# Substitutions in a minibinder against a DUF4326 domain-containing protein

Target, a DUF4326 domain-containing protein: MKPDITVVNKHHKAVGEYIGRGSPLGNPIPINNEIGDTRTVVIAKYKVWLDQKIADEDPVVCNELNRLAHIVMQDKPLRLVCYCKPQACHGDVIRAVLLKALKDLK

Starting binder: QSERERMSAEELRRLLDILSAELRRVVERIESMRNGGEDFREAEAMAQFLLTTFSMLVEMLVEAAAAQ

All structures and binding outcomes here came from computational predictions, not from measurements.

## p.Arg13Gln, p.Leu23Phe, p.Gln48Thr

In the starting binder, Arg13 grazed target Lys100 and Lys103, Leu23 lay against target Ala44 and Lys47, and Gln48 hydrogen-bonded to target Thr40. The candidate underperformed the start in silico. Gln13 gained a hydrogen bond to target Asp104 and Phe23 kept leucine's partners, but the shorter Thr48 lost its hydrogen bond, and binder Leu51 shifted from target Ala44 to Thr40. The lost bond or phenylalanine's bulk may have been responsible.

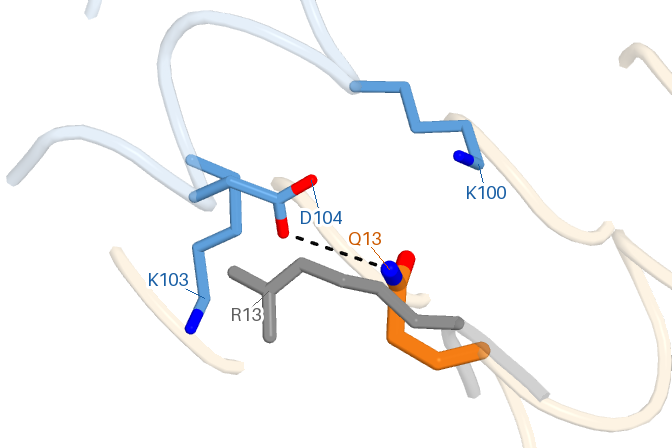
Close-up of p.Arg13Gln, with the old side chain gray, the new one orange, and target Lys100, Lys103 and Asp104 blue. In every panel, a dashed line is a polar contact in that particular model; the text counts only contacts that most of the models share.

## p.Arg13Ser

This substitution shortened binder Arg13, which only brushed target Lys100 and Lys103. In silico, the candidate performed on a par with the start, which was retained. Ser13 barely reached target Lys100, suggesting that the long arginine had contributed little.

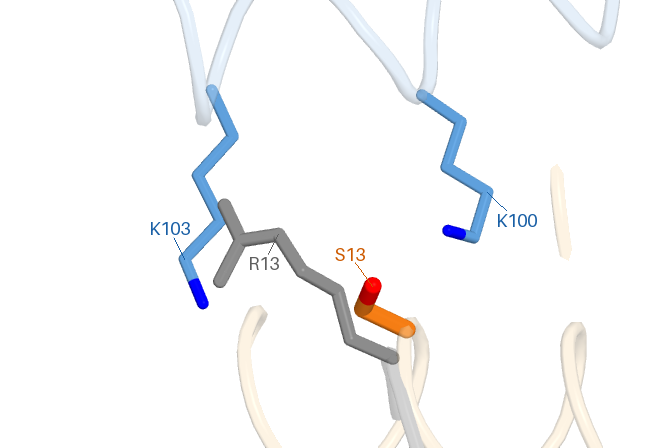
Close-up of p.Arg13Ser with target Lys100 and Lys103.

## p.Glu31Met, p.Leu51Asp, p.Leu61Asp

Binder Glu31 formed a salt bridge with target Lys45, Leu51 packed against target Ile43 and Ala44, and Leu61 grazed target Lys100. This candidate underperformed the start by far in silico, yielding no reliable pose. Burying aspartate against a nonpolar patch was a plausible cause, as was removing the salt bridge.

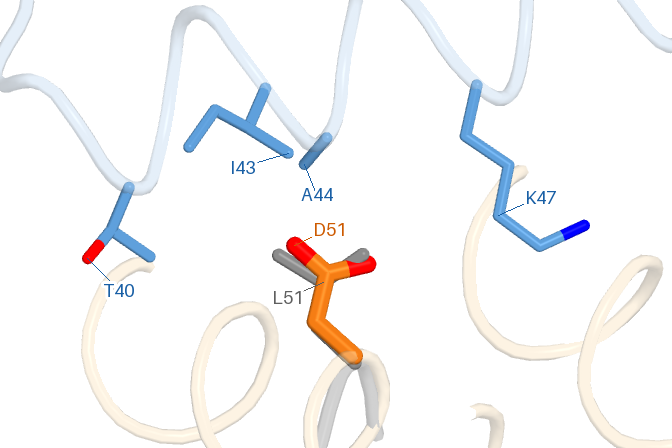
p.Leu51Asp overlaid on the earlier pose, with target Thr40, Ile43, Ala44 and Lys47.

## p.Leu23Lys, p.Glu44Arg, p.Leu61Tyr

Binder Leu23 contacted target Ala44 and Lys47, while Leu61 skimmed target Lys100. Binder Glu44 hydrogen-bonded to target Thr38 and rested on Thr40 and Val41. The candidate heavily underperformed the start in silico and could not be placed confidently. Lysine beside target Lys47 may have been repelled, and arginine may not have suited glutamate's hydrogen-bonding site.

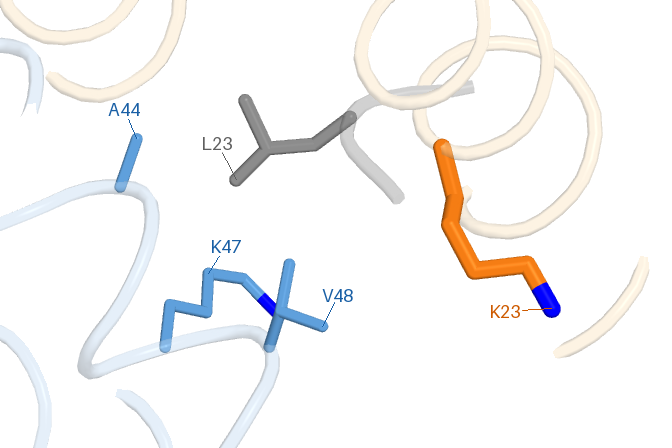
p.Leu23Lys overlaid on the earlier pose, with target Ala44, Lys47 and Val48.

## p.Ala65Tyr

Binder Ala65, near the end of helix 2, scarcely touched target Lys103. The candidate outperformed the start in silico and became the best design so far. Tyr65 packed against target Pro3 and Leu102 and hydrogen-bonded to the backbone of Leu99. Its ring probably covered nonpolar surface beyond alanine's reach while also supplying a polar anchor. Elsewhere, binder Arg24 gained a hydrogen bond to target Gln52, and binder Leu61 replaced Val58 against target Leu99.

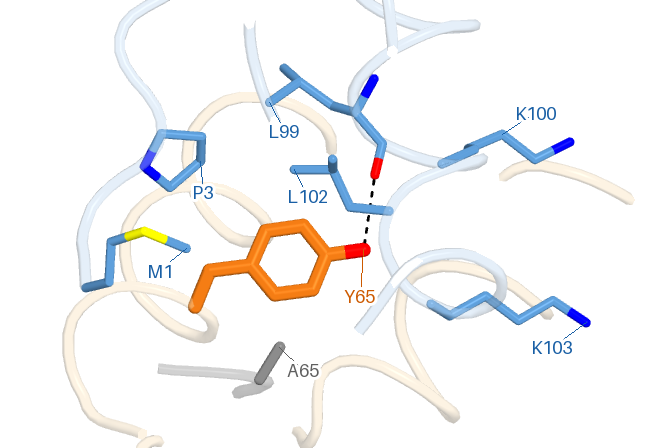
Close-up of p.Ala65Tyr with target Pro3, Leu99, Leu102 and Lys103.

## p.Phe54Tyr

Binder Phe54 lay against target Lys47 and Ala96. With tyrosine there, the candidate roughly matched the best design so far in silico and was not carried forward. Tyr54 kept the same partners, so the hydroxyl seemed tolerated but unneeded. Binder Arg24 lost its bond to target Gln52 at no evident cost.

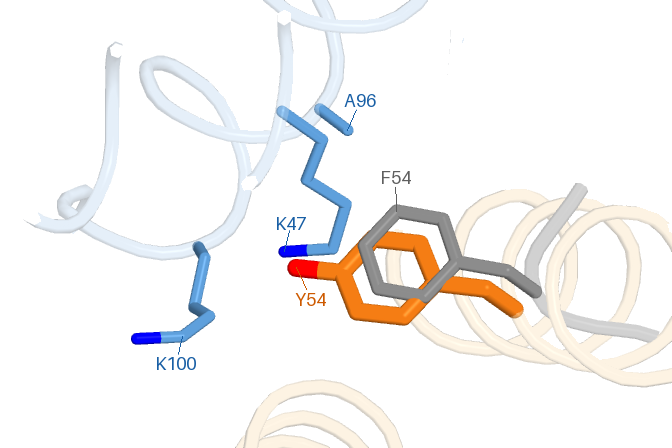
Close-up of p.Phe54Tyr with target Lys47, Ala96 and Lys100.

## p.Leu23Val, p.Phe54Trp, p.Tyr65Val

Binder Leu23 touched target Ala44 and Lys47, Phe54 touched target Lys47 and Ala96, and Tyr65 engaged target Pro3, Leu99 and Leu102. Together, the substitutions underperformed the best design so far in silico. Val23 kept its partners and Trp54 reached further, to target Val93 and Val97, but Val65 met only target Lys103. Binder Asp17 also lost its salt bridge to target Lys100. These losses may have outweighed tryptophan's extra packing.

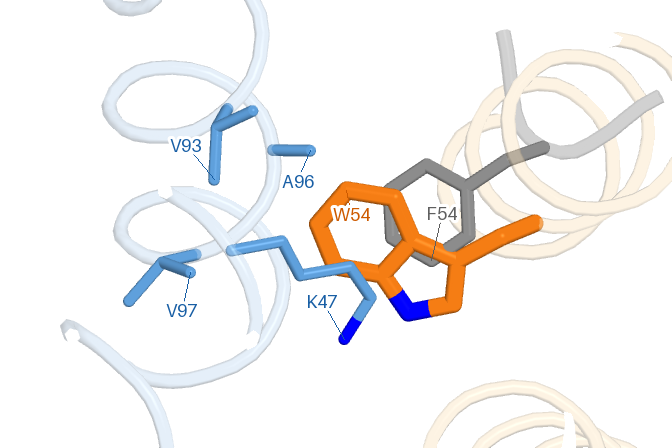
Close-up of p.Phe54Trp with target Lys47, Val93, Ala96 and Val97.

## p.Leu23Val, p.Ile30Arg, p.Phe49Ser

Binder Leu23 sat against target Ala44 and Lys47, Ile30 on helix 1 barely met target Val41, and Phe49 had no consistent target contact. In silico, this candidate outperformed the best design so far and replaced it, adding these substitutions to Tyr65.

Arg30 formed a salt bridge with target Asp37, hydrogen-bonded to the backbone of Ile35 and Gly36, and packed against Val41, though it lay near the positive Lys45. Val23 kept leucine's partners, and Ser49 made no lasting contact. Arginine's long, hydrogen-donating side chain suited this acidic loop and was the likeliest source of the gain, but it was not tested alone.

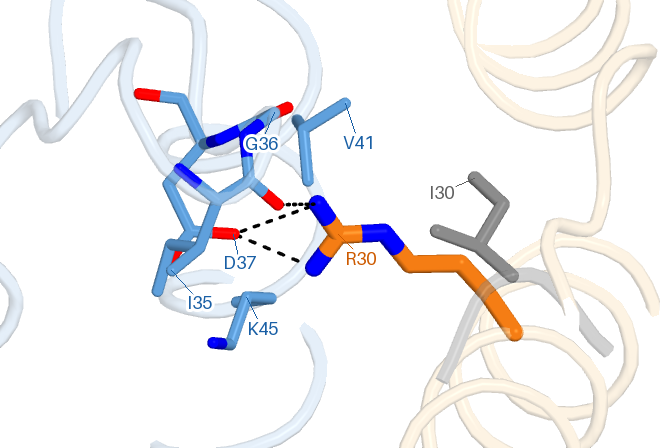
Close-up of p.Ile30Arg with target Ile35, Gly36, Asp37, Val41 and Lys45.

## p.Glu59Thr

Binder Glu59, on helix 2, formed a salt bridge with target Arg95. The candidate drastically underperformed the best design so far in silico, with no dependable pose. Because this substitution came alone, it marked the position as important. Threonine, short and uncharged, presumably could not replace the charge pair, and it also favors helices less than glutamate does.

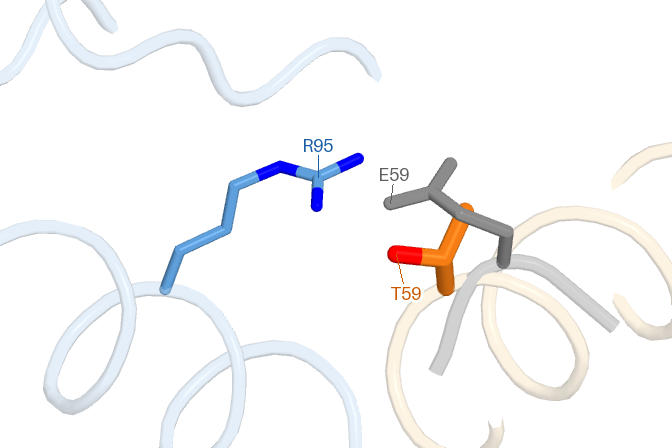
p.Glu59Thr overlaid on the earlier pose, with target Arg95.

## p.Arg34Gln, p.Val58Ile, p.Tyr65Val

Binder Arg34 paired with target Asp37, Val58 rested on target Ala96, and Tyr65 engaged target Pro3, Leu99 and Leu102. By a wide margin, the candidate underperformed the best design so far in silico. No confident complex emerged, perhaps because removing the charge and the ring loosened both ends of the interface.

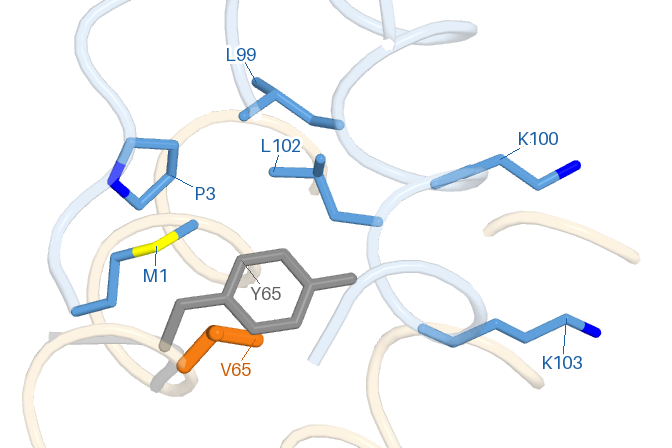
p.Tyr65Val overlaid on the earlier pose, with target Pro3, Leu99 and Leu102.

## p.Ser20Arg, p.Arg24Ser, p.Arg34Ser

Along binder helix 1, Ser20 hydrogen-bonded to target Lys47, Arg24 engaged target Val48 and Gln52, and Arg34 paired with target Asp37. The candidate severely underperformed the best design so far in silico, and its placement was uncertain. Arg20 could have crowded or repelled target Lys47, while the serines were probably too short to replace the arginines' contacts.

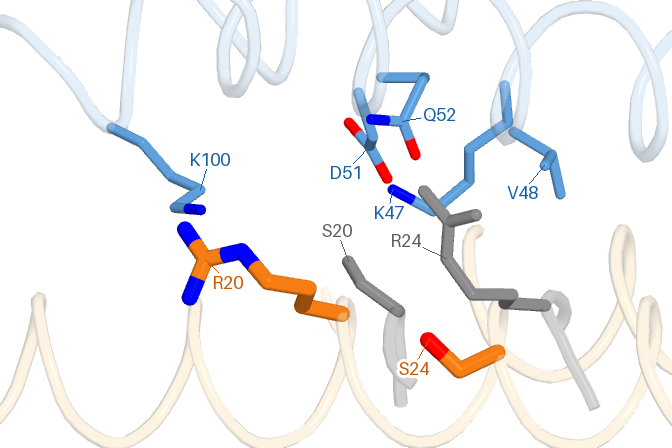
p.Arg24Ser and p.Ser20Arg overlaid on the earlier pose, with target Lys47, Val48 and Gln52.

## p.Arg30Ile, p.Val58Ile, p.Ala66Asp

Binder Arg30 engaged the target's loop from Ile35 to Asp37, Val58 touched target Ala96, and Ala66 touched target Lys2. This combination underperformed the best design so far in silico. Ile58 and Asp66 kept their predecessors' partners, whereas Ile30 lost the loop and only grazed target Val41. That supported a role for Arg30 without isolating it.

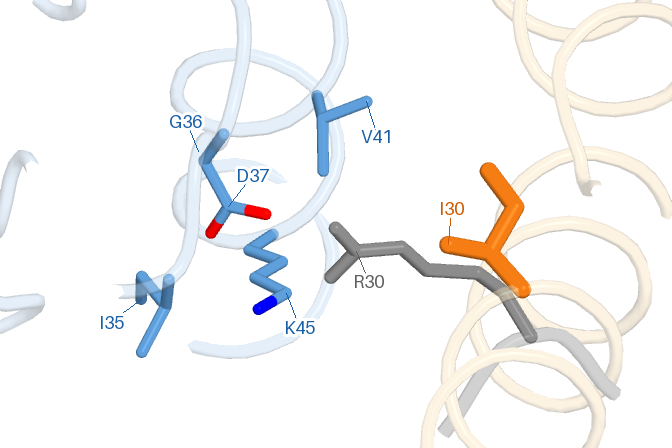
Close-up of p.Arg30Ile with target Ile35, Gly36, Asp37 and Val41.

## p.Arg13Phe, p.Arg34Phe, p.Leu61Ser

Binder Arg13 lay against target Lys100 and Lys103, Arg34 paired with target Asp37, and Leu61 packed against target Leu99. In silico, the candidate greatly underperformed the best design so far and gave no trustworthy pose. Since position 13 had tolerated serine, the removed salt bridge and leucine packing seemed likelier causes, although a bulky Phe13 could not be excluded.

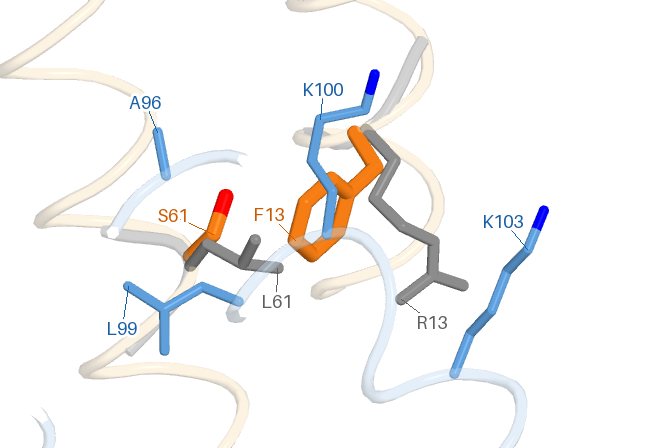
p.Arg13Phe and p.Leu61Ser overlaid on the earlier pose, with target Leu99, Lys100 and Lys103.

## p.Phe54Tyr, p.Glu59Asp, p.Tyr65Pro

On binder helix 2, Phe54 contacted target Lys47 and Ala96, Glu59 paired with target Arg95, and Tyr65 engaged target Pro3, Leu99 and Leu102. The candidate underperformed the best design so far in silico by a large margin. Tyr54 kept its packing and Asp59 kept the salt bridge, but Pro65 made no stable contact. Proline was the main suspect, since it removed the ring and tends to disrupt helices, though the shorter acid may have contributed.

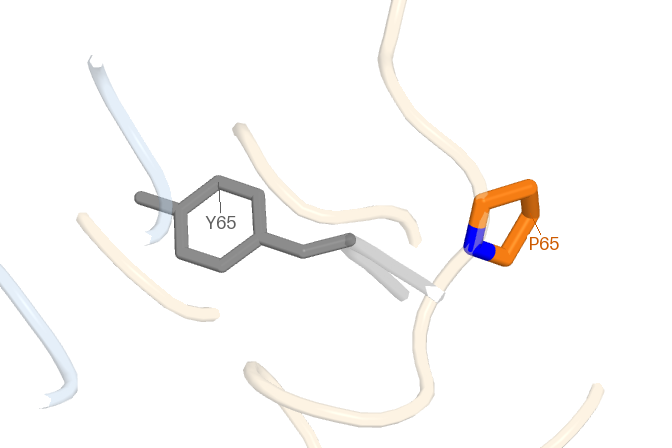
Close-up of p.Tyr65Pro, with the old binder overlaid on the new pose and no target residue near enough to draw.

## p.Val23Leu, p.Val58Ile, p.Tyr65Val

Binder Val23 touched target Ala44 and Lys47, Val58 touched target Ala96, and Tyr65 lay among target Pro3, Leu99 and Leu102. Compared with the best design so far, the candidate underperformed in silico. Leu23 kept the same partners and Ile58 added target Leu99, but Val65 had no steady contact, and binder Leu61 moved from target Leu99 to Lys100. Again, extra packing elsewhere apparently did not replace the tyrosine.

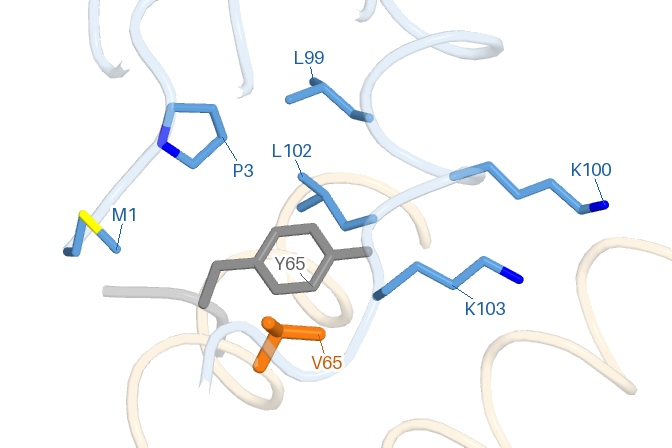
Close-up of p.Tyr65Val with target Pro3, Leu99, Leu102 and Lys103.

## p.Arg13Ile, p.Arg24Ala, p.Ala47Val

Binder Arg13 rested on target Lys100 and Lys103, Arg24 engaged target Val48 and Gln52, and Ala47 skimmed target Thr40 and Ala44. The result sharply underperformed the best design so far in silico, without a reliable pose. Alanine at 24 may have given up useful packing, or the branched Val47 may have crowded the target's helix.

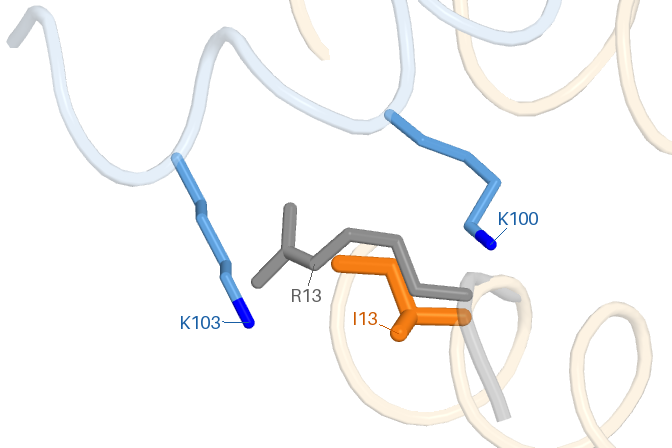
p.Arg13Ile overlaid on the earlier pose, with target Lys100 and Lys103.

## p.Glu31Arg, p.Leu51Val, p.Phe54Tyr

Binder Glu31 paired with target Lys45 despite lying near the acidic Asp37. Binder Leu51 packed against target Ile43 and Ala44, and Phe54 against target Lys47 and Ala96. This candidate vastly underperformed the best design so far in silico and lacked a confident placement. Tyr54 had been neutral alone, which pointed to the charge reversal beside target Lys45 or the shortened side chain at 51.

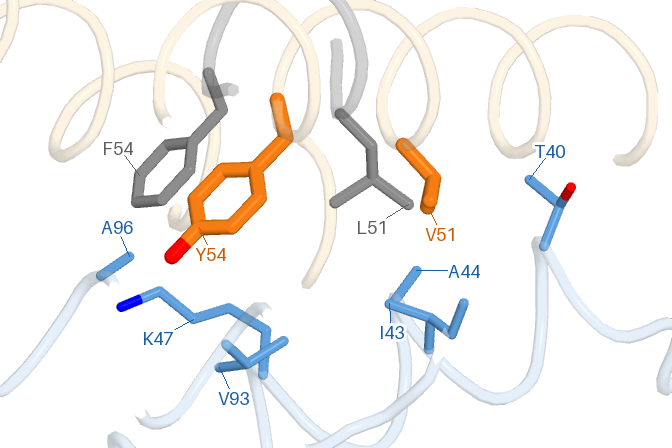
Close-up of p.Leu51Val and p.Phe54Tyr with target Ile43, Ala44, Lys47 and Ala96.

## Final design

The best design overall carried p.Leu23Val, p.Ile30Arg, p.Phe49Ser and p.Ala65Tyr. It far outperformed the start in silico, and its interface was confidently predicted.

Final binder: QSERERMSAEELRRLLDILSAEVRRVVERRESMRNGGEDFREAEAMAQSLLTTFSMLVEMLVEAYAAQ

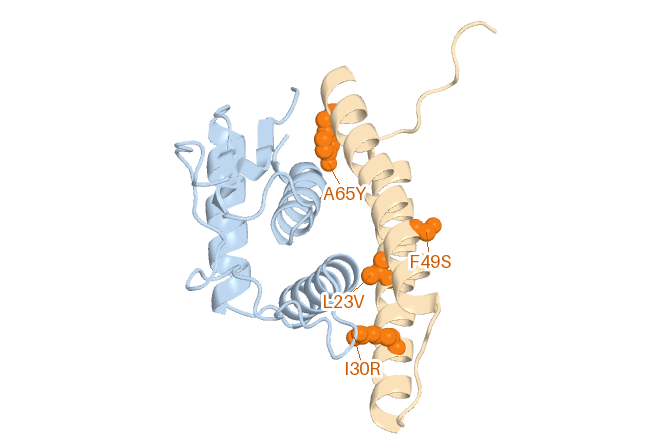
The final complex, with the target pale blue, the binder pale orange, and side chains differing from the start as orange spheres.

## What the predictions favored for this target

The predictions favored a nonpolar center, with binder Val23, Val27, Leu51 and Phe54 against the target helix spanning Ile43 to Val48, and Phe54, Val58, Leu61 and Val62 against target Ala96 or Leu99. Tyrosine was tolerated at 54.

The clearest preferences, each supported by a lone substitution, were binder Tyr65 against target Pro3, Leu99 and Leu102, and binder Glu59 opposite target Arg95. Evidence from combined substitutions also favored binder Arg30 and Arg34 at the target's Asp37 loop, Glu31 opposite target Lys45, and Arg24 over target Val48. Binder Ser20, Glu44 and Gln48 supplied modelled hydrogen bonds to target Lys47, Thr38 and Thr40, respectively.

The predictions argued against removing the acid at binder position 59 or the ring at 65. Less certainly, they disfavored charges in the nonpolar center, positive side chains facing target Lys45 or Lys47, and proline in helix 2.